The target is a bacterial DUF985 domain-containing protein.

Target sequence: MTDPHHDTPLPDDALRRIETLGLAPHPEGGWYRRIHTGTVPVHRPDGSERPGITLIHYLLPAGMHSAWHRVDGDEIWHYLDGDPLTLWHMGAQGTPARITLGPAARGSQANPVAVIPAGDWQAATPDGRWTLTACAVGPGFDFAGFTLLREREGGRAWLGRHAPDLLHLL

Starting minibinder sequence: DDDDDDERIERQMERYGMMLFQFQQGGKPDSSDYKETRKKFLKLYSKKGFPREFFISFFFRRR

All structures and binding outcomes here come from computation, not experiment.

The first mutant changes the binder's glutamine 24 to valine and arginine 38 to tyrosine. As a result, predicted affinity falls far below that of the starting design, which remains the current lead. Gln24 hydrogen-bonds to the target backbone at Tyr32 and Arg34, and Arg38 does so at Ile18, Glu19, Gly22 and Leu23. The mutant has no reliable pose, perhaps because valine's side chain cannot hydrogen-bond and tyrosine is too rigid to replace arginine.

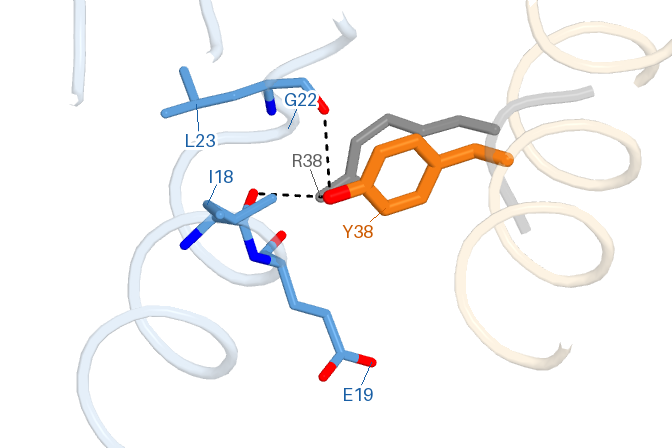
Arginine 38 to tyrosine beside target Ile18, Glu19, Gly22 and Leu23, with the old side chain gray, the new orange and target residues blue. Here and below, any dashes link polar atoms that lie close in one sampled model; the description keeps to bonds found in a majority of the models.

Glutamate 10 to histidine with phenylalanine 55 to aspartate is, in a word, worse for predicted binding. Position 10 has no lasting contact either way. Phe55, in the binder's third helix, rests on target Pro25, His26, Pro27, Gly29 and Met64. Aspartate gives up this packing and sits near the target's like-charged Glu151, a likely source of repulsion.

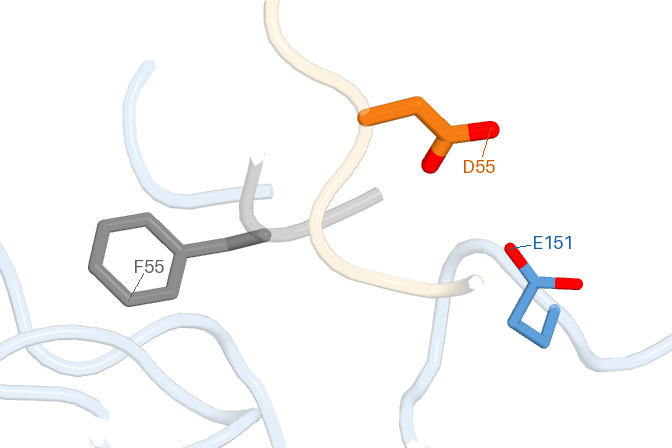
Phenylalanine 55 to aspartate near target Glu151, with the old binder overlaid on the new pose.

With phenylalanine 21 to tyrosine and phenylalanine 54 to tyrosine, modelled binding greatly underperforms the current lead. Phe21 lies against target Pro27 and Phe143, and Phe54 against Pro25. No dependable pose emerges. Burying a hydroxyl on these nonpolar surfaces may be costly, though either mutation could be responsible.

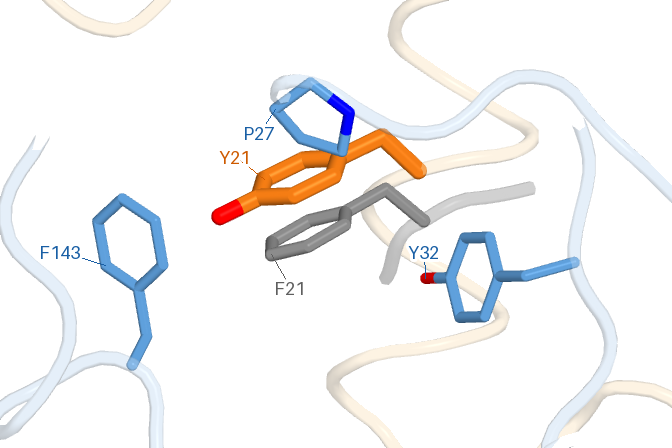
Phenylalanine 21 to tyrosine with target Pro27, Tyr32 and Phe143.

The mutant carrying glutamate 10 to aspartate and isoleucine 56 to leucine is predicted to lower affinity. Asp10 gains a hydrogen bond to target His6, and Leu56 packs against target Arg150, which isoleucine only grazes. Elsewhere, the binder's Tyr34 leaves target Ala24, and its Phe50 leaves Trp31 and Met64. These contacts do not clearly explain the decline.

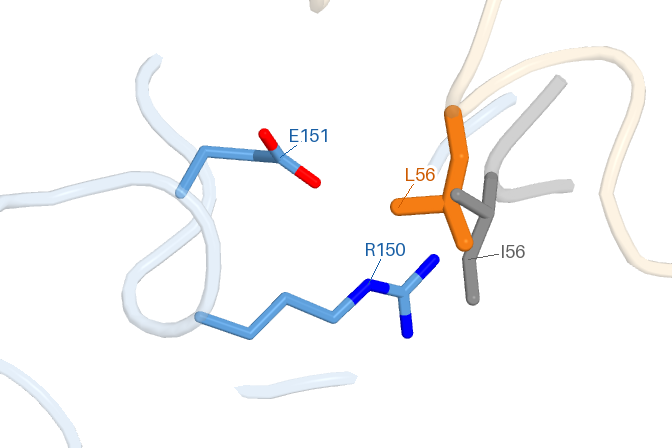
Isoleucine 56 to leucine with target Arg150 and Glu151.

Changing tyrosine 45 to lysine and phenylalanine 58 to leucine brings a large loss of predicted affinity. Tyr45, in the second helix, covers target Leu10 and Trp31, while Phe58 meets Pro27. The mutant cannot be placed with confidence. Lysine puts a charge on a hydrophobic patch and leucine offers no flat ring, so both may contribute.

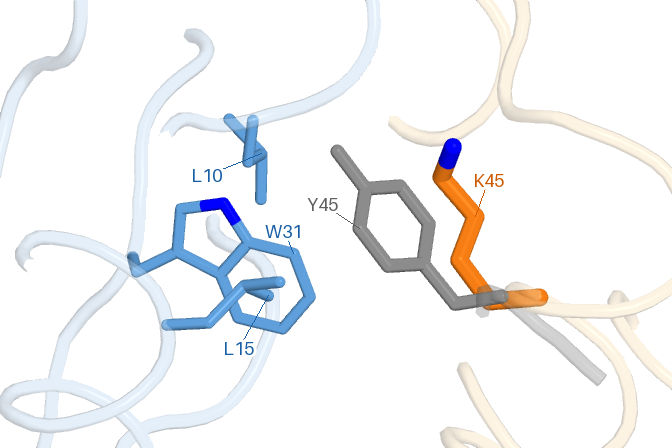
Tyrosine 45 to lysine with target Leu10, Leu15 and Trp31.

Proline 51 to asparagine plus phenylalanine 55 to leucine can be summed up as worse in the model. Asn51 reaches target His5 from a loop position that had no stable contact. Leu55, however, keeps only Pro27 of phenylalanine's partners, suggesting that hydrophobicity alone is not enough here.

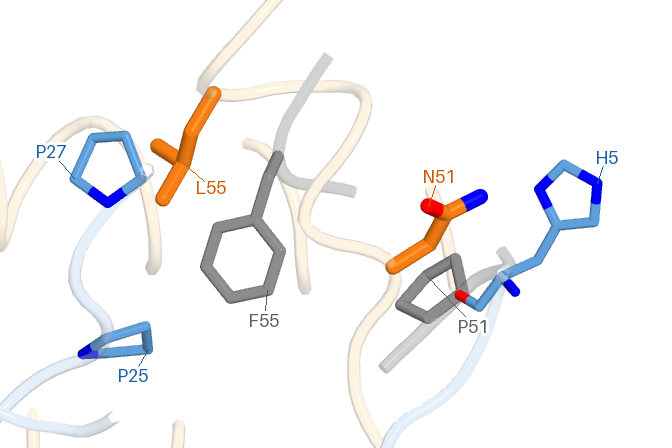
Phenylalanine 55 to leucine and proline 51 to asparagine with target His5, Pro25 and Pro27, the old binder overlaid on the new pose.

With glutamine 25 to lysine and phenylalanine 55 to methionine, computed binding trails the current lead by a wide margin. Gln25 only brushes target Arg34 and the stretch from Phe141 to Phe143, whereas Phe55 is extensively packed. No credible pose is found. Flexible methionine may be a poor substitute for the ring, although lysine near Arg34 could also hurt.

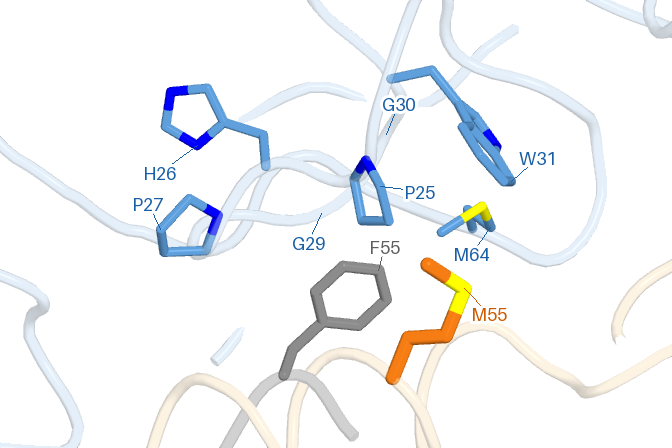
Phenylalanine 55 to methionine with target Pro25 through Pro27, Gly29 through Trp31, and Met64.

Tyrosine 34 to valine with arginine 63 to glutamine is classed as strongly affinity-lowering in the prediction. The binder's Tyr34 hydrogen-bonds to the backbone of target Gly22 and packs against Ala24. Short, nonpolar valine does neither, and the pose shifts. Position 63 is marginal before and after, making the missing tyrosine the likelier cause.

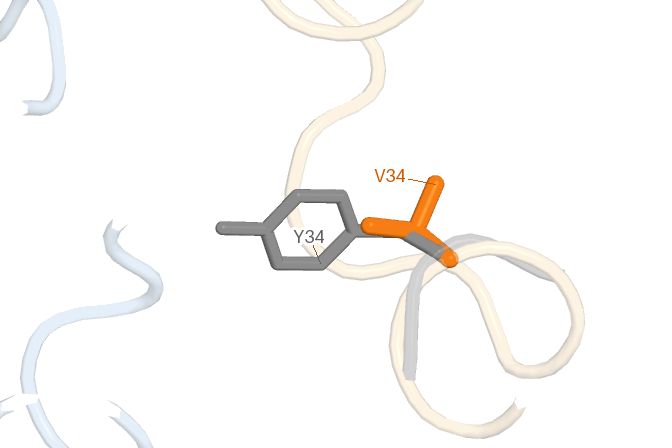
Tyrosine 34 to valine, with the old binder overlaid on the new pose and no target residue close enough to draw.

As a result of proline 29 to threonine and arginine 38 to histidine, predicted affinity rises, and this mutant becomes the current lead. Pro29, in the loop after the first helix, merely packs against target Arg34. Threonine brings a hydroxyl and a backbone NH, and it hydrogen-bonds to Arg33 and to the backbone of Arg34. His38 keeps only the Leu23 bond among arginine's backbone contacts, but packs against Glu19 and Gly22, while the binder's Leu42 gains target Ile18 and Glu19. Either site could account for the improvement.

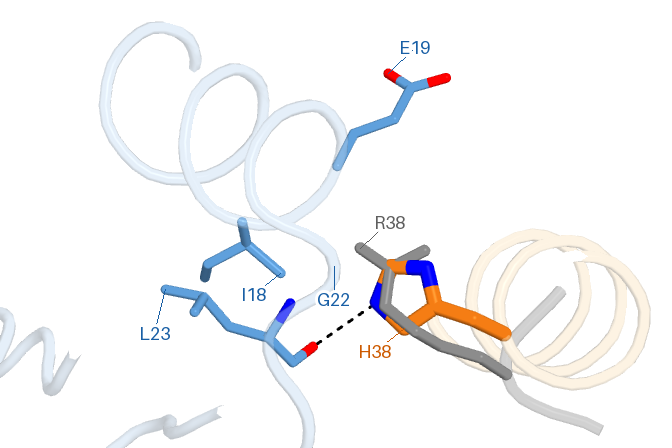
Arginine 38 to histidine with target Ile18, Glu19, Gly22 and Leu23.

The short verdict on tyrosine 34 to leucine with arginine 52 to glutamate is far worse predicted binding. Leucine cannot make Tyr34's hydrogen bond to target Gly22. Arg52 bonds to the target backbone at His5 and Gly63, and glutamate reverses its charge and removes its side-chain donors. The pose becomes unreliable, plausibly for both reasons.

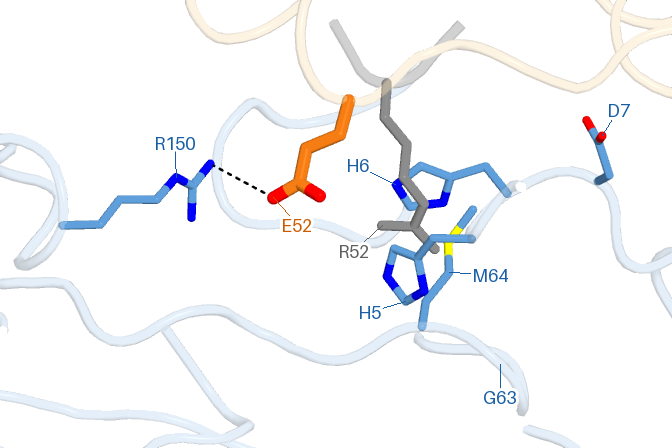
Arginine 52 to glutamate with target His5, His6, Asp7, Gly63, Met64 and Arg150.

With phenylalanine 60 to leucine and arginine 63 to asparagine, modelled binding parallels the current lead, which is retained. Phe60 contacts target Leu148 and Glu151, while leucine contacts Pro27, Phe143, Phe146 and Leu148. Asn63 loses arginine's faint touch on Phe143. This end of the binder appears tolerant, since wider packing brings no clear benefit.

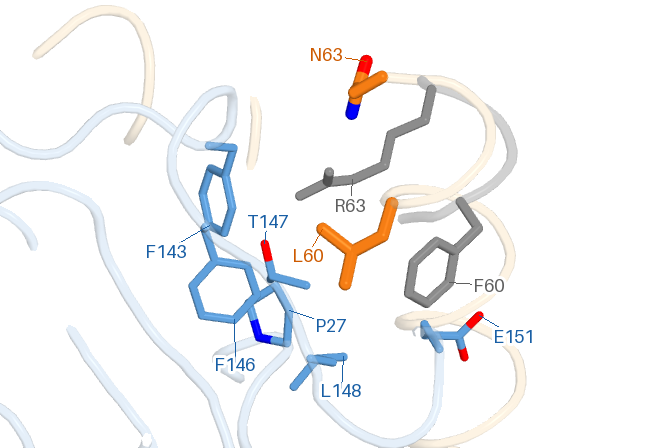
Phenylalanine 60 to leucine and arginine 63 to asparagine with target Pro27, Phe143, Phe146, Leu148 and Glu151.

Lysine 48 to arginine with phenylalanine 50 to tyrosine is predicted to be affinity-preserving, and the current lead stands. Lys48 just skims target His6, and arginine finds no steady partner. Tyr50 trades packing on target Pro25 for a glancing contact with Asp7, suggesting that the ring contributes little in this lead.

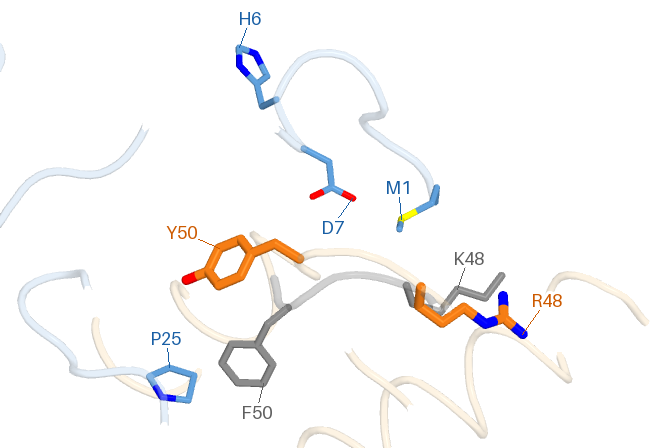
Phenylalanine 50 to tyrosine and lysine 48 to arginine with target Met1, His6, Asp7 and Pro25.

Changing glutamine 24 to asparagine and phenylalanine 50 to leucine yields a gain in predicted affinity, and both mutations join the current lead. The shorter Asn24 gives up the hydrogen bond to target Tyr32 and the packing on Arg33, but still lies against Tyr32 and bonds to Arg34 through both side chain and backbone. Leu50 keeps target Pro25 and adds packing and backbone hydrogen bonds with Asp7. Smaller side chains may let the main chains approach more closely, though neither mutation is tested alone.

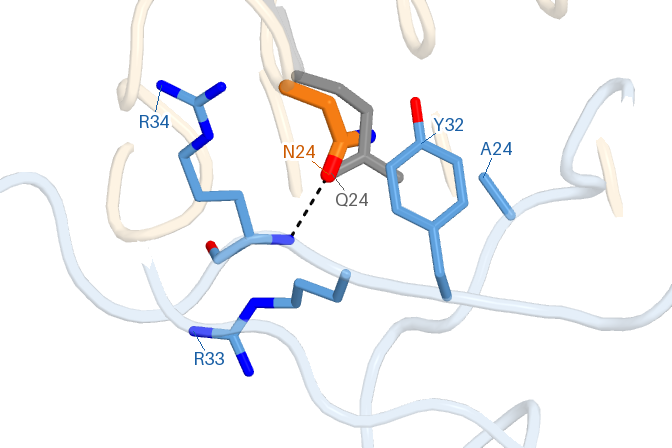
Glutamine 24 to asparagine with target Ala24, Tyr32, Arg33 and Arg34.

Leucine 20 to arginine with arginine 52 to lysine comes down to a much worse binding prediction. Leu20 sits on target Ala24, a small nonpolar spot ill suited to a charge. Arg52 now hydrogen-bonds along the target backbone from Pro4 to His6, and lysine keeps the charge but lacks the branched guanidinium group. Either change might explain why no trustworthy pose remains.

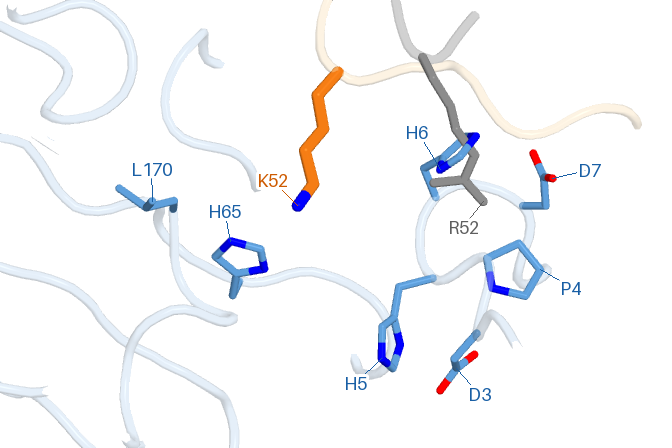
Arginine 52 to lysine with target Asp3 through Asp7, His65 and Leu170.

With phenylalanine 55 to tyrosine and phenylalanine 59 to tyrosine, computed binding roughly matches the current lead, which stays. Tyr55 holds target Pro25, His26 and Pro27 and adds His5, consistent with a preference for an aromatic ring. Tyr59 moves from target Pro27 to Leu148 and Glu151. The binder's Tyr45 and Leu50 lose hydrogen bonds to target Asp7, perhaps offsetting any gain.

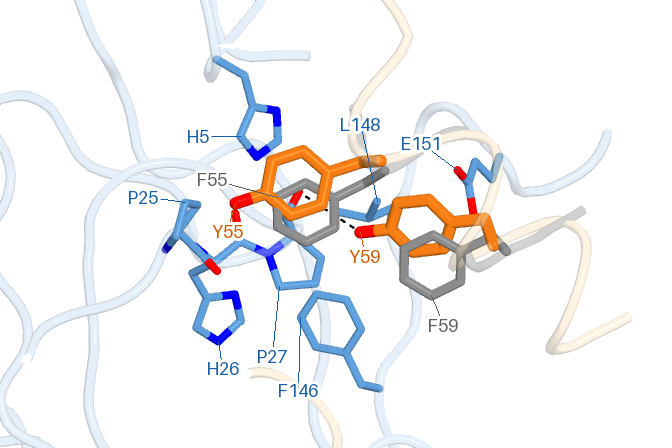
Phenylalanine 55 to tyrosine and phenylalanine 59 to tyrosine with target His5, Pro25 through Pro27, Leu148 and Glu151.

Threonine 29 to glutamine with aspartate 30 to glutamate is modelled as affinity-lowering and is not kept. Glu30 preserves the salt bridge to target Arg33. Gln29 still bonds to the backbone of Arg34 but loses threonine's hydrogen bonds to Arg33, so this loop may need short side chains.

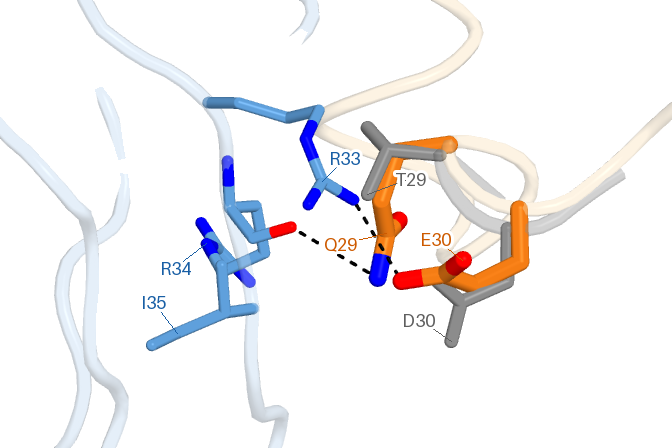
Threonine 29 to glutamine and aspartate 30 to glutamate with target Arg33, Arg34 and Ile35.

The best design carries glutamine 24 to asparagine, proline 29 to threonine, arginine 38 to histidine and phenylalanine 50 to leucine. It has a confidently modelled interface and is predicted to bind far better than the start.

Final sequence: DDDDDDERIERQMERYGMMLFQFNQGGKTDSSDYKETHKKFLKLYSKKGLPREFFISFFFRRR

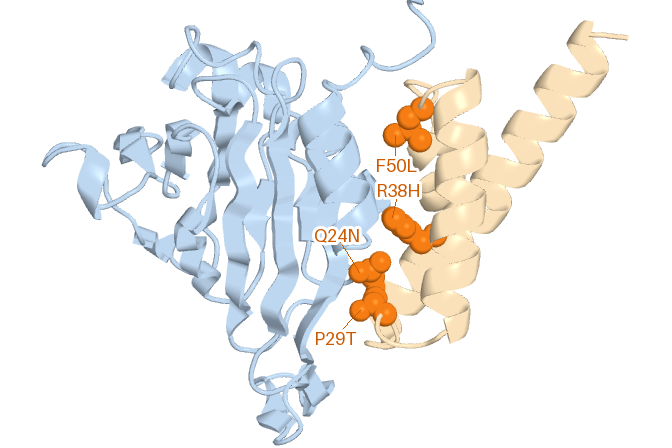
The final complex, with the target pale blue, the binder pale orange and side chains that differ from the start as orange spheres.

The predictions favor a binder that hydrogen-bonds to this target's exposed backbone and covers the neighboring nonpolar patches. Because mutations come in pairs, individual preferences are inferred. Short polar residues, Asn24, Thr29 and Asp30, suit the target strand from Tyr32 to Arg34. The binder's Tyr34 and His38 bond to target Gly22 and Leu23, and its Leu50 and Arg52 hold the target from Pro4 to Asp7. Nonpolar packing comes from Leu20 on target Ala24, Phe21 on Pro27 and Phe143, Phe41 and Tyr45 on Trp31, Leu42 on Ile18, and an aromatic residue at 55 on Pro25 through Pro27.

The predictions argue against charges at binder positions 20, 45 and 55, aliphatic residues at 24, 34 and 55, tyrosine at 21 or 38, and replacing Arg52, even with lysine. Positions 48, 60 and 63 appear more forgiving.